Editing a minibinder against an O-methyltransferase domain-containing protein

The target was the O-methyltransferase domain-containing protein from Xylariales sp. No.14919.

Target sequence: MVGRVILQDLPHSISNALPTPGVENMAHDFFEPQPVKASKFYFTLGVLHNHPHHKVCLLLNNIKSAMATDSVILLDEMVLPEVGVSPYAAAMDLVTMSAFAGMVRTESQWRGIIESVGLKLVKTYVYNATSYESVIDVRLP

Starting binder: MEVVVNPSLSIFWKDAEMRRRFVRVIVEFLRDFAEGEFSAEKMKEIRRLIREARLEAANWDDN

Co-folded model of the target and the binder:
């Protein structure tokens, strides 16, 4: 049973949000310290590819300082293979370069960022093999 | 179990039914995950809902 569900977004987005039973709306900039301590899950959905290395580190550090021993970060992101990128993934990379001002990353690049913050990449779960859409399980070491 | 979600999808905040569906699928996915099961099917549904919301937003000529 889930106890609290907190949806975080920028103040303007939250100020327009309709109430949803069982859900707390919370204004939060994820480049600022995470106010919710010791949550079981911290789930980001498709936003980190828009940010350079140092901004992703900042976001992860902000979550890290709020984590309890059993907390889990889940990152919903594209995770490219190191070698043998499929033609579909190559086409998606071109779209990303033109549509998103960001960087699509390999697992090694994700691991590098995550470890540089003092966190551990536990597992990458690919849920769409054609597009490499994945959930990255990140925890305290 | 406490959950913090950062979707950055303002369209869901204006459509209560779509937001309920989105939150429900996320909660169900996380419940499965806490029990040791990764549901690719639920993650695909979450992405489908995000795509649907973005297509609706595009009809309003962006911001």
């Amino acid at each position: 049973m889930v106890g609290r569900v907190i949806l975080q977004d920028l103040p303007h987005s939250i100020s327009n949000a309709l109430p949803t039973p069982g859900v707390e709306n919370m204004a939060h900039d994820f480049f600022e310290p995470q106010p919710v301590k010791a949550s079981k899950f911290y789930f980001t959905l498709g936003v980190l590819h828009n940010h350079p290395h140092h901004k992703v580190c900042l976001l992860l550090n902000n979550i890290k300082s709020a984590m309890a021993t059993d907390s889990v970060i889940l990152l919903d992101e594209m995770v490219l293979p190191e070698v043998g990128v499929s033609p579909y993934a190559a086409a998606m990379d071109l779209v990303t370069m033109s549509a998103f001002a960001g960087m699509v990353r390999t697992e090694s690049q994700w691991r590098g960022i995550i470890e540089s913050v003092g966190l551990k990449l536990v597992k990458t779960y690919v849920y769409n093999a054609t597009s490499y859409e994945s959930v990255i399980d990140v925890r305290l070491p | 179990m406490e959950v913090v979600v950062n979707p950055s999808l303002s369209i869901f905040w204006k459509d209560a039914e779509m937001r309920r569906r989105f939150v429900r699928v996320i909660v169900e996915f996380l419940r499965d995950f806490a029990e040791g099961e990764f549901s690719a099917e639920k993650m695909k549904e979450i992405r489908r809902l995000i795509r649907e919301a973005r297509l609706e937003a595009a009809n309003w000529d962006d911001n």

All structures and binding outcomes here were computed predictions, not measurements.

Round 1. With S10N and V23Y, the binder was expected to bind about as tightly as the template (the best design so far, here the starting one). The tyrosine in the first helix kept the contact with target V23 and also reached L7, while loop position 10 lost a faint touch on target S13. Neither edit was kept.

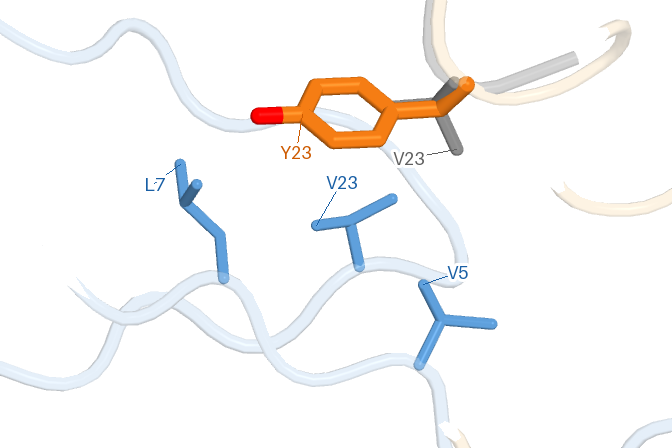
V23Y with target V5, L7 and V23; the old side chain is gray, the new one orange and the target residues blue. The close-ups each come from a single predicted structure, whose polar contacts are dashed; only those that persist from model to model count as bonds in the text.

Round 2. With M1R, E2K and R47L applied, predicted binding was maintained. At the N terminus, R1 formed a salt bridge with target D70. Strand position 2 lost its bridge to target R4, and position 47 in the second helix lost those to target D76 and E133. Either these charge pairs mattered little or the changes offset each other, and the template stayed.

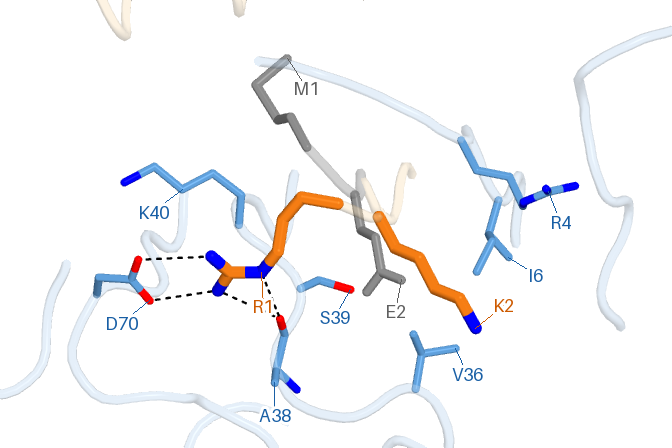
M1R and E2K near target R4, I6, K40 and D70.

Round 3. The sequence containing V3A and K44R was modelled as binding with unchanged tightness. Alanine gave up the strand's packing against target F41 but kept the backbone hydrogen bonds to R4 and I6, which may be why it was tolerated. In the second helix, R44 hydrogen-bonded to the backbone of target Y127. Both edits were dropped.

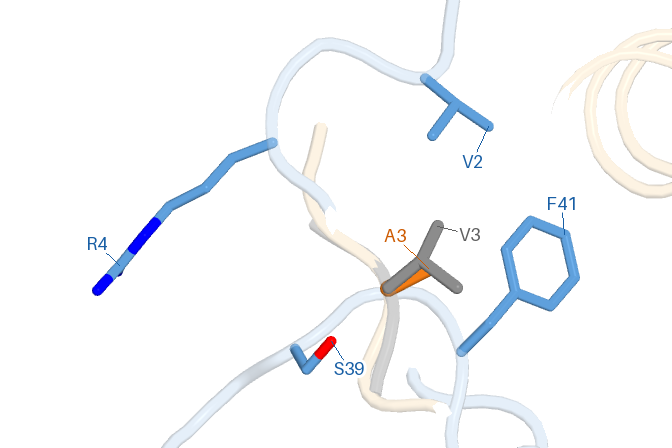
V3A beside target V2, R4, S39 and F41.

Round 4. The F29N and I46L variant was predicted to bind less avidly than the template. F29 in the first helix had rested against target F43, and the small, polar asparagine made no lasting contact. L46 in the second helix now met F43, but binder I26 came away from it. Poorer cover of this aromatic residue was a plausible cause, although the edits were not tested separately. Neither was kept.

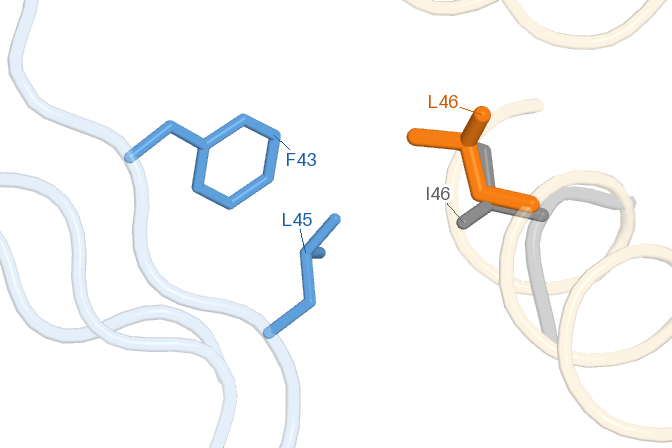
I46L next to target F43 and L45.

Round 5. After R19N and R47I, the modelled binder held on about as tightly as the template, which remained in place. In the first helix, N19 only leaned on target T20, where arginine had hydrogen-bonded to T20 and the L18 backbone. I47 still touched target Y127, and losing the salt bridges again carried no evident net cost.

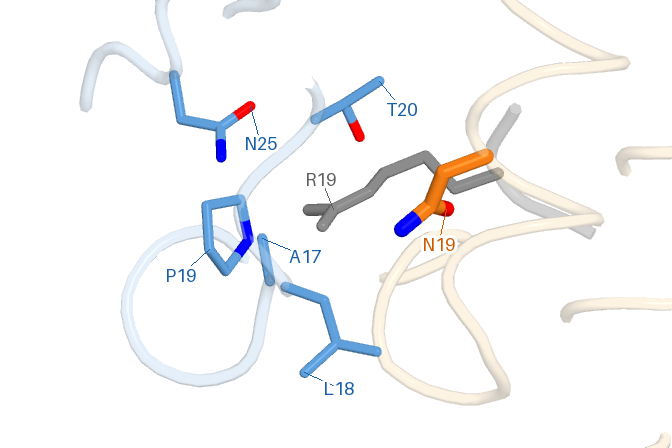
R19N near target L18, T20 and N25.

Round 6. With I26V and R47Y, the binder was expected to bind about as tightly as before. The shorter valine in the first helix still reached target F43. Y47 lay against target Y127 and replaced the salt bridges with a hydrogen bond to E133, so both sites stayed engaged. The template was unchanged.

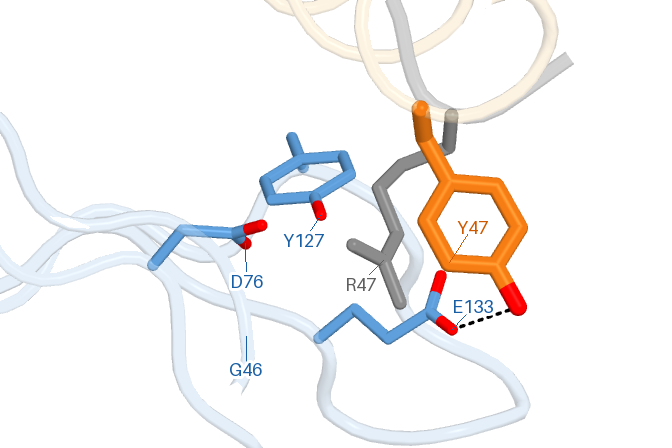
R47Y among target G46, D76, Y127 and E133.

Round 7. With M1E, R19W and F38Y applied, computed binding held steady. W19 spread over target L7 and L18, a reasonable match for a large ring, whereas E1 put a negative charge near target D70. In the loop between the helices, Y38 hydrogen-bonded to the backbone of target Y125 but left Y127. Gains and losses may have cancelled, and nothing was carried forward.

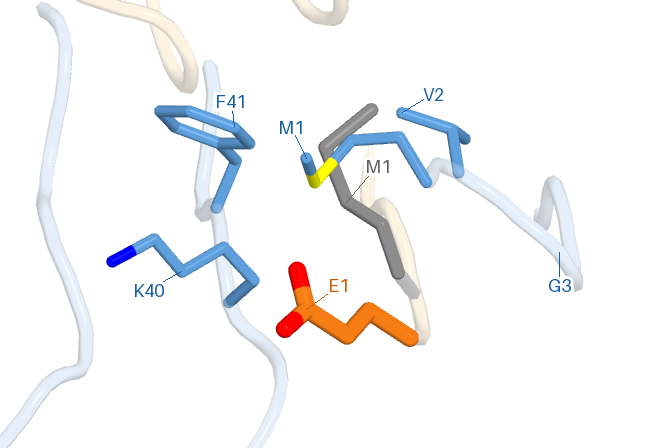
M1E near target V2, G3, K40 and F41.

Round 8. The sequence containing F29Y and F38L was predicted to bind more loosely and was discarded. F38 had fitted against target Y125, Y127 and V135, but leucine reached only Y125. Y29 still met target F43, while binder I26 lost it. The smaller residue at 38 or the hydroxyl added in a greasy spot at 29 could each have been responsible.

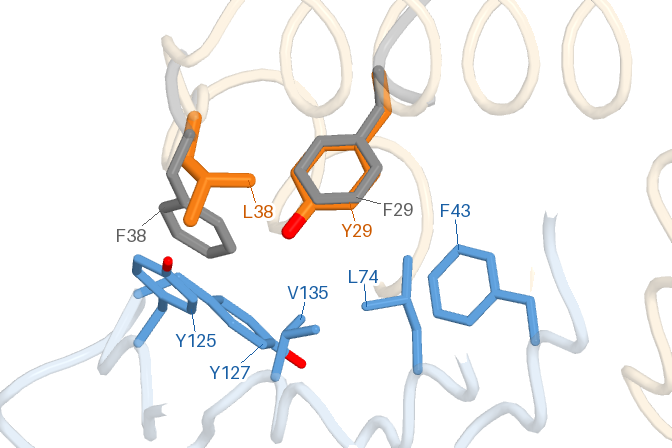
F38L and F29Y with target F43, Y125, Y127 and V135.

Round 9. The V4M, R19Y and V27I variant was predicted to bind about as well as the template. On the strand, M4 kept its backbone pairing but lost contact with target I6 and V36. Y19 covered target L7, L18 and T20 and hydrogen-bonded to N25, and position 27 in the same helix shifted from target V2 to V5. None was adopted.

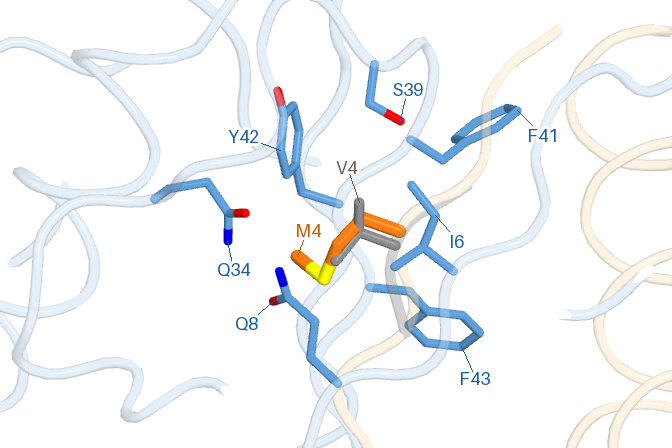
V4M near target I6, Q8, S39 and Y42.

Round 10. After N6E and K44R, the binder's computed hold was about as tight as the template's. At the end of the strand, glutamate did what asparagine had done, touching target F30 and pairing with the F43 backbone. R44 again bonded to the backbone of target Y127, with no net benefit. The template stayed.

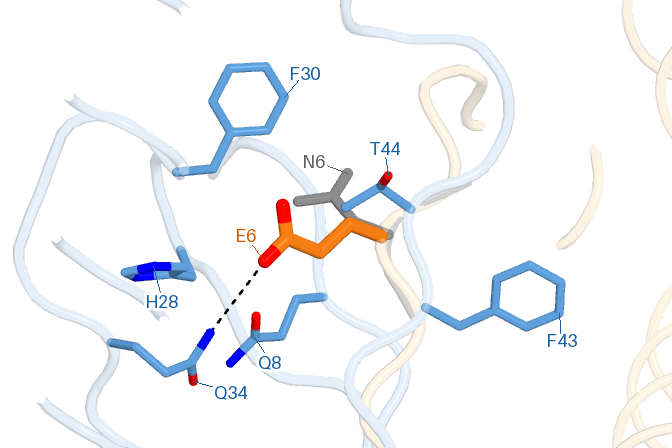
N6E beside target Q8, F30, F43 and T44.

Round 11. With S8N, L30F and A57H, the binder was expected to bind just as tightly, and the edits were set aside. In the first helix, the new phenylalanine added target L74 to its contacts with F41 and F43, but binder F29 lost F43, which suggested a trade within one hydrophobic patch. Loop position 8 let go of target V47, and position 57 in the second helix stayed off the interface.

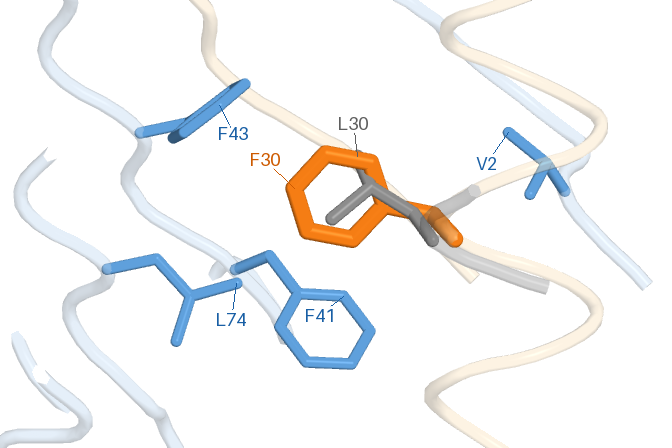
L30F with target V2, F41, F43 and L74.

Round 12. With L9E and R20G applied, predicted binding was maintained. Loop position 9 and position 20 in the first helix only grazed the target before and after, which probably explained why such drastic changes in chemistry did so little. Neither was kept.

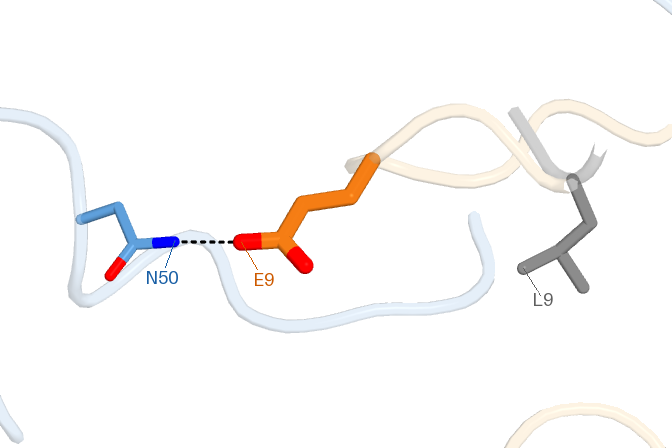
L9E near target N50, with the old binder laid onto the new pose.

Round 13. The sequence containing W13K, R19L and L30F bound with unchanged tightness in the prediction. In the loop, W13 had contacted target L7, S13 and A17 and hydrogen-bonded to D9 and L18, whereas lysine reached only N16. L19 made only glancing contact, and L30F repeated its earlier trade. The contacts did not explain why these losses were tolerated. The template stayed.

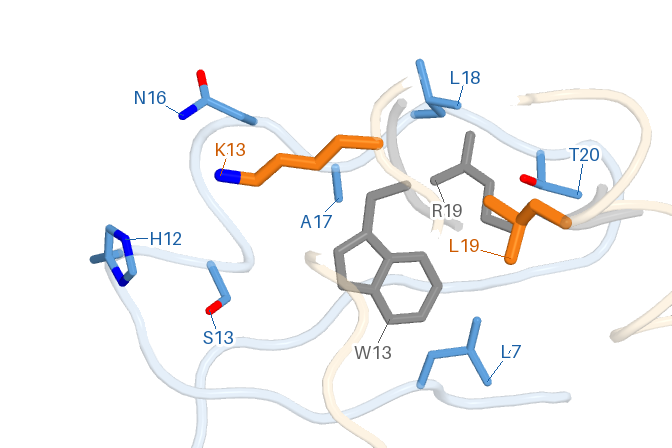
W13K and R19L near target L7, S13, N16, L18 and T20.

Round 14. The E2Y and A16S variant was predicted to bind about as avidly as the template and was not adopted. Y2 lost the salt bridge to target R4, settled against V2 and F41, and switched its backbone pairing from target K40 and F41 to R4 and I6. The N terminus apparently had more than one workable arrangement. In the first helix, S16 only brushed target L18, as alanine had.

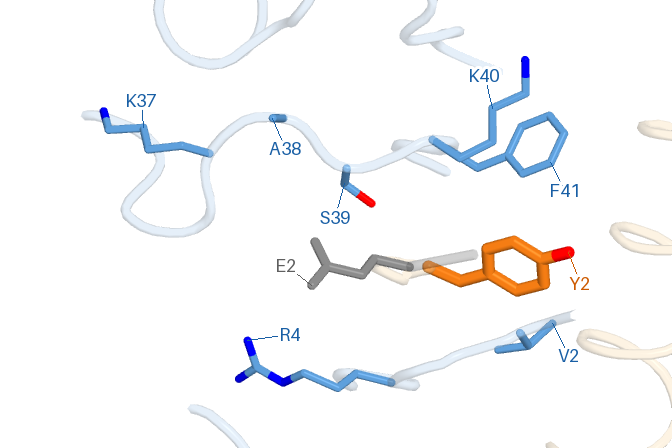
E2Y with target V2, R4, K40 and F41.

Round 15. After P7L and L9A, the modelled binder held on about as tightly as the template. Proline has no backbone NH to donate, and its replacement just past the strand gained a backbone hydrogen bond with target Q8 along with packing on L45. Position 9 stayed marginal. The new contacts brought no clear gain, and both edits were dropped.

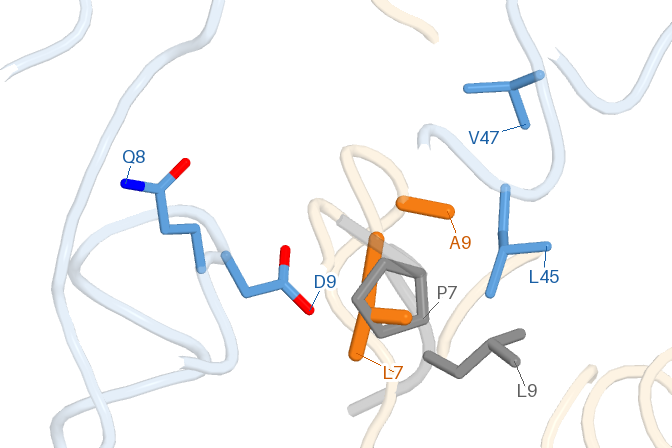
P7L and L9A near target Q8, D9, L45 and V47.

Round 16. With N6M, R19F and E35R, the binder was expected to bind more tightly. M6 kept the contact with target F30, extended to Y42, T44 and I63, and added backbone pairing with L45. A long, flexible, nonpolar side chain seemed to suit this largely hydrophobic site better than asparagine or glutamate. F19 exchanged hydrogen bonds for packing on target L7, L18 and T20, and R35, at the end of the first helix, made no lasting contact. Earlier variants with aromatics at 19 had been neutral, which pointed toward M6 without isolating it. All three edits entered the template.

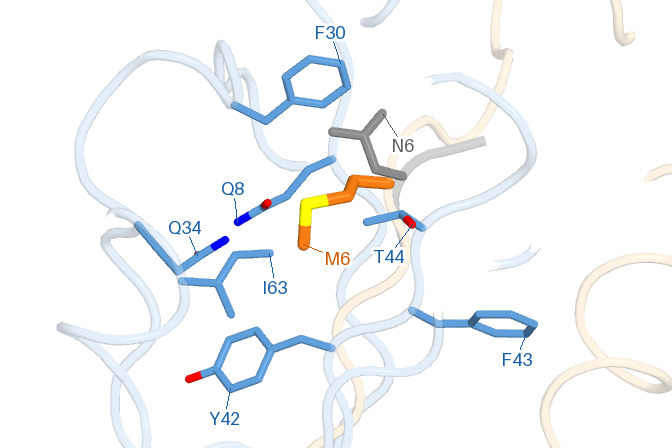
N6M among target F30, Y42, T44 and I63.

Round 17. With P7A and A16P applied to the new template, predicted binding was enhanced. Position 7 traded its contact with target V47 for packing on L45 and a backbone hydrogen bond with Q8, and binder L9 settled against target L7 and D9. P16 packed against target L18 from the beginning of the first helix, where proline is usually well tolerated. P7L had made similar contacts without a gain, so the benefit could have come from alanine's small size, from P16 or from the changed template. Both edits were carried forward.

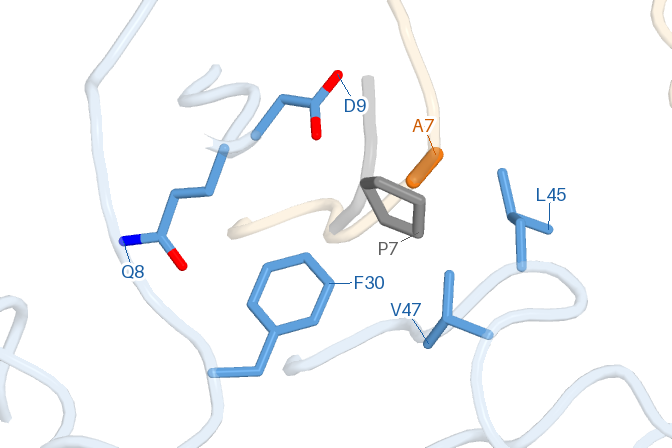
P7A beside target Q8, D9, L45 and V47.

Round 18. The sequence containing R20T and V23R was modelled as binding more loosely than the template. Threonine lost most of arginine's contact with target T20, and R23 brought a charged side chain against the nonpolar target V5 and V23. Binder M6 also lost target Y42, and binder P16 lost target L18. Since tyrosine at 23 and glycine at 20 had been tolerated on the earlier template, the charge at 23 was the likelier cause, though unproven. Neither edit was kept.

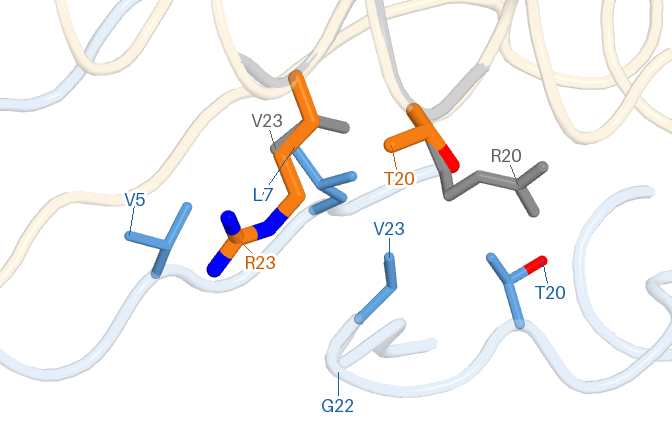
V23R and R20T near target V5, L7, T20 and V23.

The best design was the round 17 template, which carried N6M, P7A, A16P, R19F and E35R. It was predicted to bind far better than the starting binder, with a confidently modelled interface.

Final binder: MEVVVMASLSIFWKDPEMFRRFVRVIVEFLRDFARGEFSAEKMKEIRRLIREARLEAANWDDN

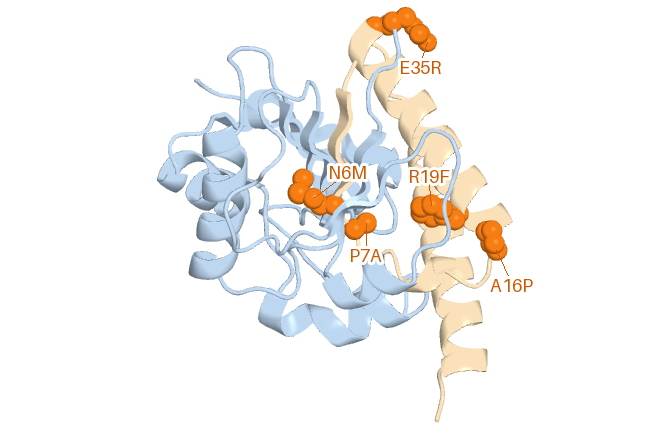
The final complex, with the target pale blue, the binder pale orange and the side chains that differ from the start as orange spheres.

The predictions favored a binder whose residues 1 to 7 paired their backbone with target strands on both sides, along G3 to Q8 and K40 to L45. Side chains at binder positions 1 to 4 were fairly forgiving. The improvements came with methionine at 6, reaching target F30, Y42 and I63, and with alanine at 7. They arrived together with nonpolar rings at binder 16 and 19, facing target L7, L18 and T20, so no single edit could take the credit.

The helices and the loop between them supplied hydrophobic cover. Binder I26, F29, L30, F33 and M43 lay over target F41 and F43, while binder F38 met target Y125, Y127 and V135. The predictions favored keeping phenylalanine at 29 and 38 and an uncharged residue at 23. The changes to avoid, each seen only alongside another edit, were a more polar residue at 29, leucine at 38 and arginine at 23, with I46L and R20T also not cleared. The salt bridges from binder positions 2 and 47 appeared replaceable, so backbone pairing and well-fitted nonpolar side chains looked like the features most worth preserving.